# Tuning a minibinder against the virulence factor EspC

The starting design was an 85-residue minibinder that laid its first two helices against a largely helical surface of EspC, an excreted virulence factor (type VII, ESX) from Pseudonocardiaceae.

Target sequence: MTDLSAAYEALRADAVRWDEAADALEEPRRALDGLHLGPPELSKWAVKAGLDQTYLQARTTMGDMIGKASETFRLISETLRQAADTYQREEEANLHTLKNTTK

Starting binder: NIAIKKQKELFKKMIPSIKNLKLLEKNGNAEEFEKFKEVVKSFVSITKEYLKAEKEEEEEDDDEEEEEEEEMLELAEELLEKLEQ

The predicted pose of the binder on its target:
């Protein structure tokens, strides 16, 4: 009777873990928003070496990666929650059907 | 130096998140994760060249700026090690 309950509760616990992974990415995302380095902040030698372009490229790629990771983790979490909800509804429907319908 | 402090904060915030970013590698995004690793390696390499050029250009550093540079480079190396684990 409770084995299916443990199964969909485990799915919900996994969904929380994925949401926590996405939440943990918010601080690095905010740090990237603050990384604006160009000629006013960099010496002329650093700009000649291309550091302003390298920082922009790194910021863009890191931001894209963090955004993709966050989106992916939240999508996984939502999928797990929907699976848990489906399991629970099917189990409740099956129990109701068995009570009202002879096998 | 504002640039060094901002770079240090970036590495500080990224290091705890590496385990989460590695989940992308295991969930079918390995090509994008490899591209991320290449960008980080390039960023660290260019940062080292920047610091070398700044020391040659300025000739004088204070102790506080040198400490910030050392800490930032240590964070950068830690980030690279965790990415390659």
């Amino acid at each position: 009777m409770t084995d299916l309950s443990a199964a969909y509760e485990a799915l919900r616990a996994d969904a929380v873990r994925w949401d926590e992974a996405a939440d943990a990415l918010e601080e690095p995302r905010r740090a990237l928003d603050g990384l604006h380095l160009g000629p006013p902040e960099l010496s002329k030698w650093a700009v000649k070496a291309g550091l302003d372009q390298t920082y922009l490229q790194a910021r863009t790629t890191m931001g894209d990666m963090i955004g993709k990771a966050s989106e992916t983790f939240r999508l996984i979490s939502e999928t797990l929650r929907q699976a848990a909800d489906t399991y629970q509804r099917e189990e409740e429907a099956n129990l109701h059907t068995l009570k009202n319908t002879t096998k | 130096n504002i640039a060094i402090k901002k770079q240090k904060e970036l590495f500080k915030k990224m290091i705890p998140s590496i385990k989460n970013l590695k989940l992308l590698e295991k969930n079918g995004n390995a090509e994008e994760f490899e591209k991320f690793k290449e960008v980080v390696k390039s960023f660290v390499s260019i940062t080292k060249e920047y610091l070398k050029a700044e020391k040659e250009e300025e000739e004088e550093d204070d102790d506080e700026e040198e400490e910030e540079e050392e800490e930032m480079l240590e964070l950068a190396e830690e980030l690279l090690e965790k990415l390659e684990q």

Binder helix 1 ran from the target loop around Leu35 to target Trp18 and Phe73. Helix 2 ran back from target Lys68, past Met65 and Tyr55, to Trp45. Nothing here rests on a binding measurement: every structure and outcome is a prediction. Each variant was made from, and compared with, the best design so far, called the working design.

## Leu21 to Thr

Binder Leu21, in helix 1, rested against target Leu25. Threonine in its place was predicted to be damaging. The model could not place this variant reliably, but a shorter, more polar side chain probably covered that hydrophobic surface less well.

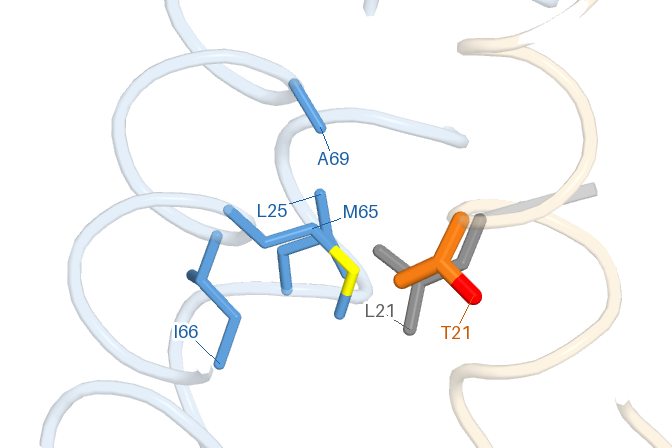
Leu21 to Thr, with the old side chain in gray, the new one in orange, and target Leu25, Met65, Ile66 and Ala69 in blue. Only one of the repeated predictions is pictured each time, with dashes for its possible hydrogen bonds; the text follows the consensus of the predictions, so the two can differ.

## Tyr50 to Arg

In helix 2, binder Tyr50 lay against target Ala46 and Leu51. With arginine there, the design was less likely to bind, by the model. Arg50 touched target Trp45 instead, and binder Gln7 lost its hydrogen bond to target Tyr55. A ring may suit the nonpolar patch better than a flexible, charged chain.

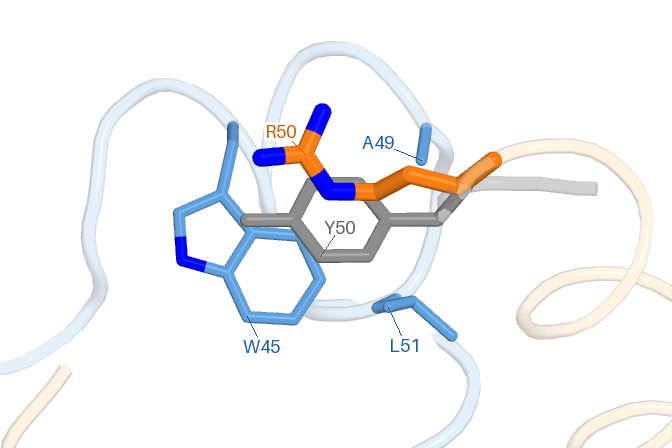
Tyr50 to Arg near target Trp45, Ala49 and Leu51, with the old binder overlaid on the new pose.

## Leu10 to Lys, Met14 to Phe and Glu57 to Ile

Binder Leu10 contacted target Leu32, Met14 grazed target Pro28 and Ile66, and Glu57 leaned on target Trp45. Together, the substitutions were predicted to be severely damaging, and no dependable pose emerged. Putting a lysine charge against a hydrophobic surface is a plausible cause, though either of the other changes could have contributed.

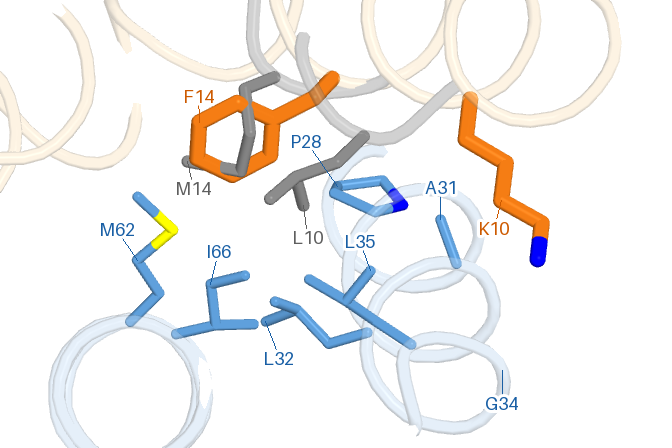
Leu10 to Lys and Met14 to Phe, overlaid on the earlier design's pose, near target Pro28, Leu32, Leu35 and Ile66.

## Asn29 to Gly and Ala30 to Glu

Binder Asn29 only brushed target Thr72, and Ala30 had no consistent partner. The pair of substitutions was predicted to be tolerated, without enough benefit to be kept. Neither new residue engaged the target steadily, which probably explains the indifference, although binder Ser17 lost its hydrogen bond to the backbone of target Ala24.

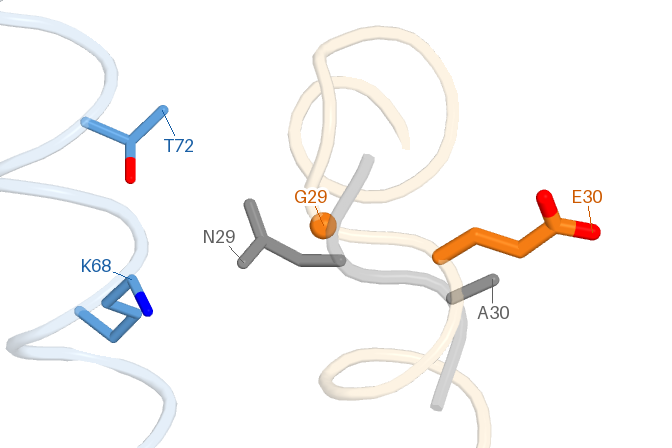
Asn29 to Gly and Ala30 to Glu, shown with target Lys68 and Thr72.

## Glu32 to Arg

Binder Glu32 formed a salt bridge with target Lys68. Reversing its charge came out as damaging in the prediction. Arg32 still lay against the lysine, but the bridge was gone, and attraction had presumably turned into repulsion.

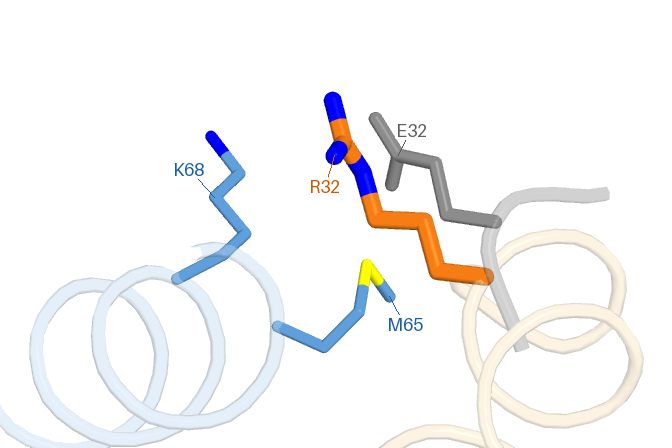
Glu32 to Arg beside target Met65 and Lys68.

## Lys13 to Arg, Phe36 to His and Ile46 to Val

Binder Lys13 paired with target Glu27 and lay across target Pro28 and Ala31. Phe36 met target Met65, and Ile46 met target Thr54. By the model, this variant was far less likely to bind. Its placement was uncertain, so the cause is open, but the more polar histidine and shorter valine may both have weakened packing along helix 2.

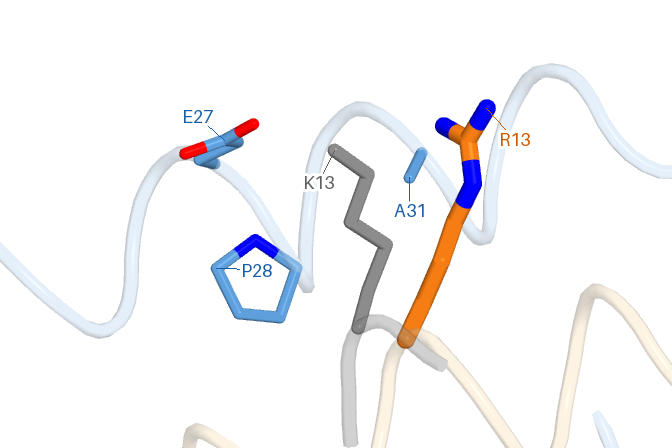
Lys13 to Arg with target Glu27, Pro28 and Ala31.

## Asn27 to His, Phe43 to Met and Glu57 to Ser

Binder Asn27 touched target Trp18, Phe43 sat against target Tyr55 and Ala58, and Glu57 reached target Trp45. The combination was predicted to be damaging and gave no trustworthy structure of the complex. Losing the ring at position 43 could have mattered, but that substitution was never tested alone.

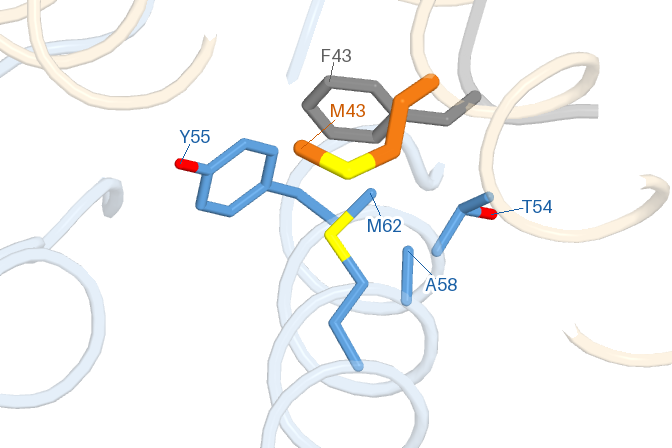
Phe43 to Met among target Thr54, Tyr55, Ala58 and Met62.

## Leu10 to Ala, Glu32 to Ser and Val39 to Thr

These binder residues contacted target Leu32, Lys68 and Thr61, respectively. Replacing all three left the design much less likely to bind, by the model, which found no convincing way to dock it. The variant shortened a hydrophobic side chain, removed a salt-bridging charge and added polarity, and those costs may have accumulated.

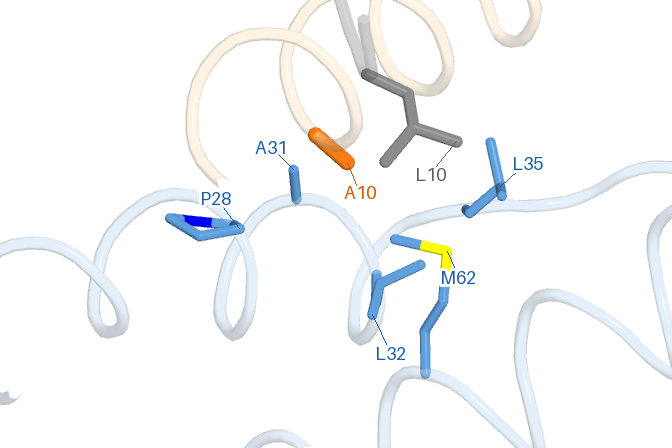
Leu10 to Ala with target Pro28, Ala31, Leu32, Leu35 and Met62.

## Lys13 to Tyr

Binder Lys13, the salt-bridge partner of target Glu27, was now changed alone. Tyrosine was predicted to be tolerated, and the starting sequence remained the working design. The ring stayed against target Pro28 and Ala31, and binder Leu10 picked up target Leu35. Nonpolar contact may have offset the loss of both the salt bridge and the hydrogen bond from binder Ser17.

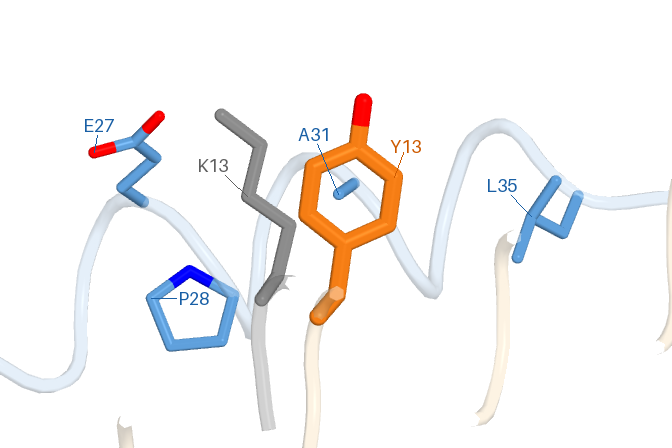
Lys13 to Tyr near target Glu27, Pro28, Ala31 and Leu35.

## Val39 to Glu and Ile46 to Asn

Binder Val39 and Ile46 rested on target Thr61 and Thr54, respectively. The prediction for the pair was damaging, with no reliable pose to inspect. Threonine offers a methyl group as well as a hydroxyl, so these target residues may be better matched by nonpolar partners.

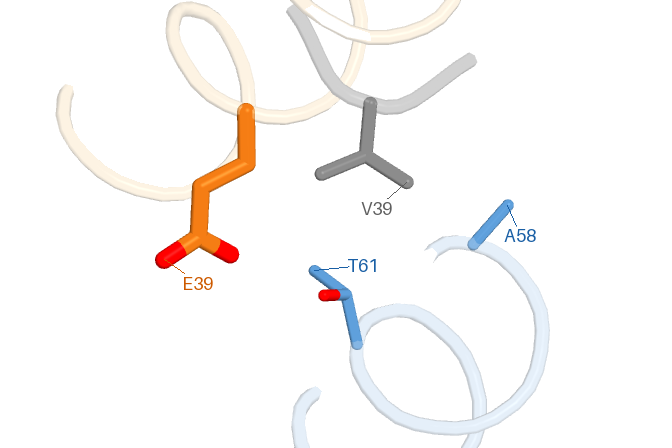
Val39 to Glu beside target Ala58 and Thr61.

## Gln7 to Ile

Binder Gln7 made a hydrogen bond to target Tyr55. Isoleucine was predicted to be advantageous, and this variant became the working design. Ile7 packed against target Leu37 and Tyr55, suggesting that hydrophobic contact was worth more here than the hydrogen bond. Nearby, binder Ile2 and Ala3 reached target Glu41, and binder Lys6 gained a hydrogen bond to the backbone of target His36.

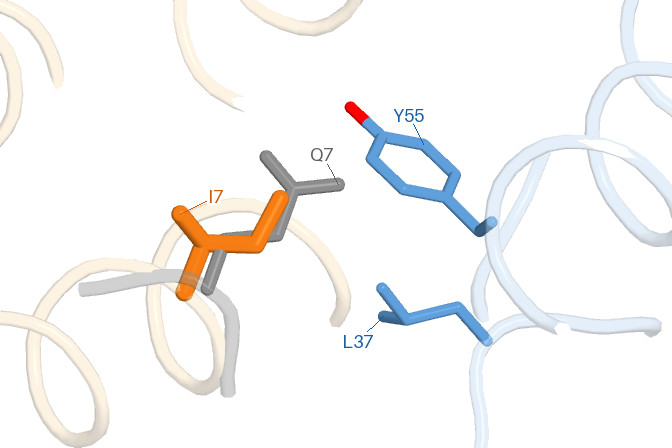
Gln7 to Ile with target Leu37 and Tyr55.

## Asn20 to Tyr

Binder Asn20 touched target Ala21. With tyrosine, the design was about as likely to bind, by the model, so asparagine stayed. The ring spread over target Ala21, Ala24, Leu25 and Phe73, while contacts near the binder's N-terminus were reshuffled. A wider footprint did not by itself improve the prediction.

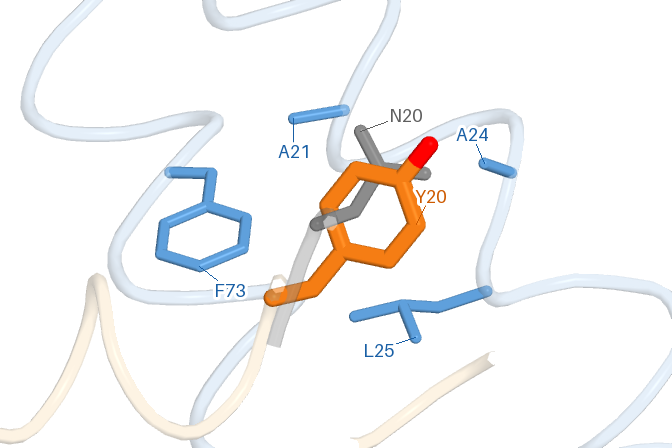
Asn20 to Tyr with target Ala21, Ala24, Leu25 and Phe73.

## Lys13 to Ile

In the working design, binder Lys13 still bridged to target Glu27 and touched target Ala31. Isoleucine made the design more likely to bind, by the model, and was carried forward. Ile13 gave up the salt bridge and nestled among target Pro28, Ala31, Leu32 and Leu35. Tyrosine at this position had not reached those leucines, so a branched aliphatic shape may fit better, although tyrosine was tested before Ile7 was present.

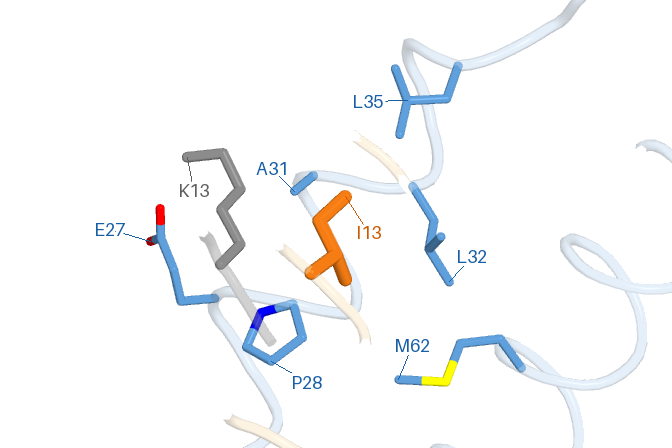
Lys13 to Ile among target Glu27, Pro28, Ala31, Leu32 and Leu35.

## Leu24 to Phe and Asn27 to Leu

Binder Leu24 lay among target Met65, Lys68, Ala69, Thr72 and Phe73, while Asn27 touched target Trp18 and Ile76. The pair was predicted to be advantageous, and both entered the working design. Phe24 kept the same neighbors, Leu27 added target Phe73, and binder Lys6 gained contact with target Tyr55. Fuller coverage of this aromatic-rich patch is a likely reason, but the credit cannot be divided between the substitutions.

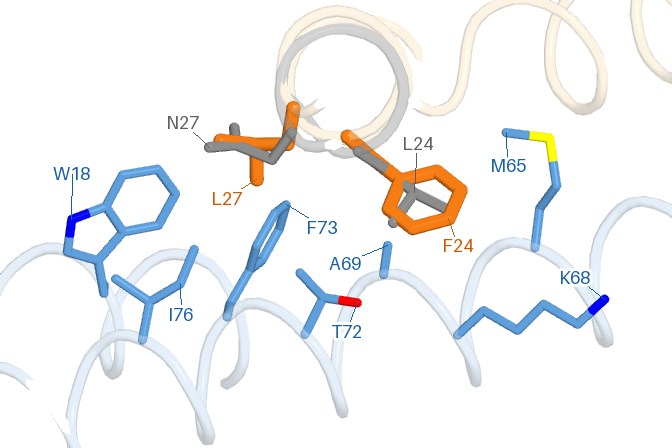
Leu24 to Phe and Asn27 to Leu with target Trp18, Met65, Ala69, Phe73 and Ile76.

## Ser17 to Val

Binder Ser17 now made only glancing contact with target Leu25, Pro28 and Met62. Valine was tolerated in the prediction but was not adopted. It packed against target Leu25, Pro28 and Ile66, while binder Lys6 left target Tyr55 and binder Ile13 left target Leu35. The gains and losses may have cancelled.

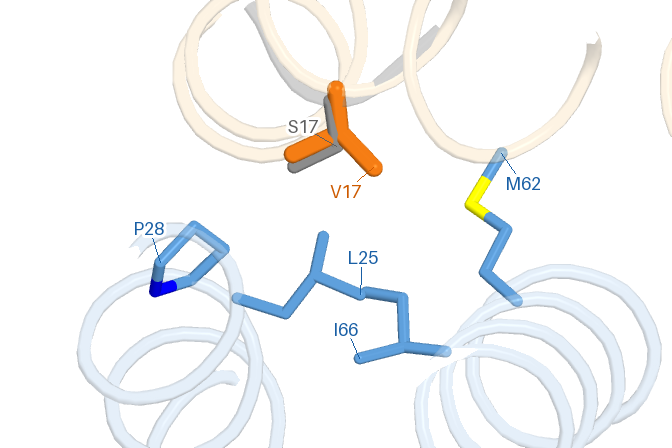
Ser17 to Val near target Leu25, Pro28, Met62 and Ile66.

## Ser17 to Trp, Leu23 to Met and Phe24 to Tyr

Along with the lightly engaged Ser17, this variant changed binder Leu23, on target Trp18 and Phe73, and binder Phe24, which spanned target Met65 to Phe73. Predicted binding was essentially unchanged, and the working design stood. Trp17 covered target Ala24, Leu25 and Pro28, Met23 kept the leucine's partners, and Tyr24 lost target Phe73. This stretch seemed able to accept several bulky side chains.

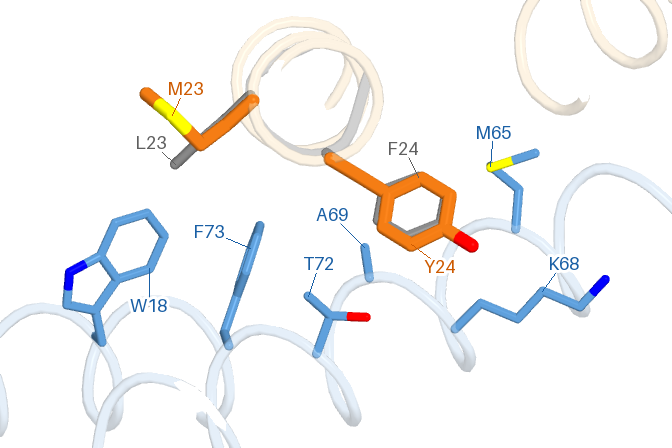
Phe24 to Tyr and Leu23 to Met with target Trp18, Met65, Lys68, Thr72 and Phe73.

## Ile2 to His

Binder Ile2 leaned on target Glu41. Histidine was predicted to be neutral and was not retained. It held no lasting contact with the target, which suggests that this position contributed little.

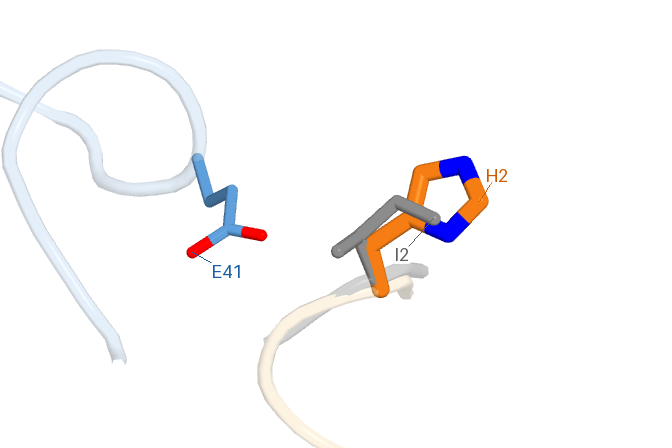
Ile2 to His beside target Glu41.

## Ser17 to Asn, Asn20 to Tyr and Val39 to Ile

Binder Ser17 skimmed the target, and Asn20 touched target Ala21 and Leu25, with a hydrogen bond to the alanine's backbone. Binder Val39 met target Gln57, Ala58 and Thr61. By the model, the triple variant was more likely to bind, and it became the working design.

Asn17 settled against target Leu25 and Pro28, Tyr20 covered target Ala21, Ala24, Leu25 and Phe73, and Ile39 contacted target Gln57 and Thr61. A backbone hydrogen bond also appeared between binder Phe43 and target Thr54. The larger side chains may have filled the interface better together. Tyr20 alone had been neutral in an earlier design, so it cannot simply be given the credit.

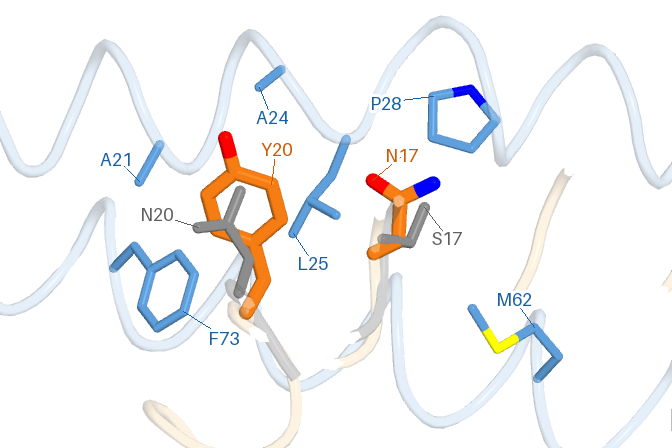
Asn20 to Tyr and Ser17 to Asn with target Ala21, Ala24, Leu25, Pro28 and Phe73.

## Leu27 to Tyr

Binder Leu27 sat against target Trp18, Phe73 and Ile76. Tyrosine was predicted to be tolerated, and leucine was kept. Tyr27 held on to target Trp18 and Ile76 but not Phe73, binder Leu23 lost target Trp18, and the backbone hydrogen bond at binder Phe43 disappeared. The site apparently had room for a ring without rewarding it.

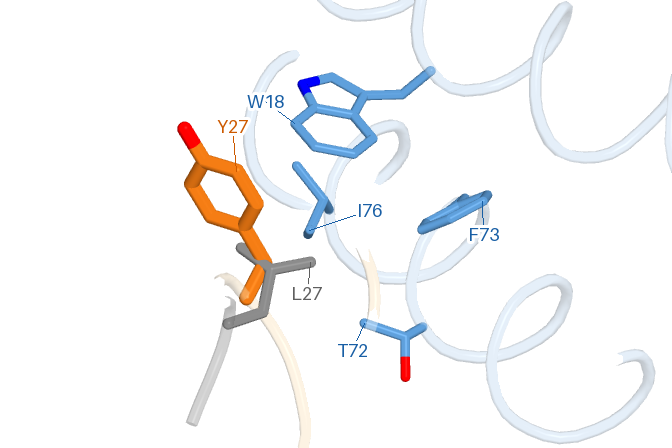
Leu27 to Tyr near target Trp18, Thr72, Phe73 and Ile76.

## The resulting design and what EspC wants

The best design overall combined Gln7 to Ile, Lys13 to Ile, Ser17 to Asn, Asn20 to Tyr, Leu24 to Phe, Asn27 to Leu and Val39 to Ile. By the model, it was far more likely to bind than the starting design, and its interface was predicted with confidence.

Final binder: NIAIKKIKELFKIMIPNIKYLKLFEKLGNAEEFEKFKEIVKSFVSITKEYLKAEKEEEEEDDDEEEEEEEEMLELAEELLEKLEQ

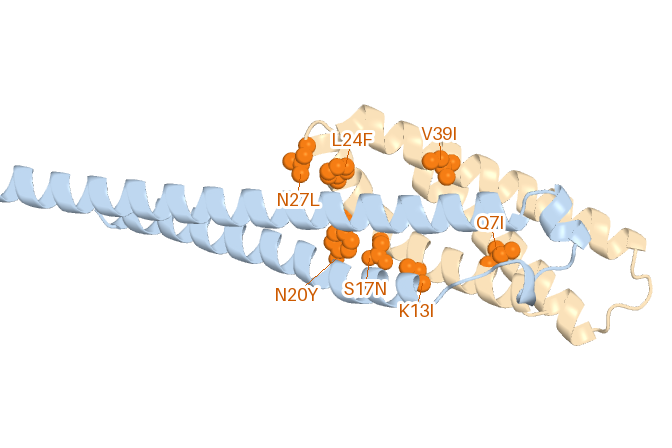
The whole final complex, with the target in pale blue, the binder in pale orange, and side chains that differ from the start as orange spheres.

The predictions favor a long hydrophobic face on binder helix 1. The clearest evidence is for isoleucine at position 7, against target Leu51 and Tyr55, and at position 13, against target Pro28, Ala31, Leu32 and Leu35. Each helped as a single substitution despite removing a polar interaction. Binder Phe24 and Leu27 were favored as a pair over the target surface formed by Met65, Trp18, Phe73 and Ile76. Binder Asn17, Tyr20 and Ile39 were supported only as a set.

They also favor keeping binder Leu21, the ring of Tyr50, and a negative charge at position 32 opposite target Lys68. Binder Leu10, Phe36, Phe43 and Ile46 look worth preserving as large nonpolar residues, though they were changed only in combinations. Binder positions 2, 17, 29 and 30 were permissive.

The changes to avoid, by these predictions, are a small polar residue at binder position 21, arginine at 32 or 50, and probably any combination that shrinks the hydrophobic face or adds charge to it.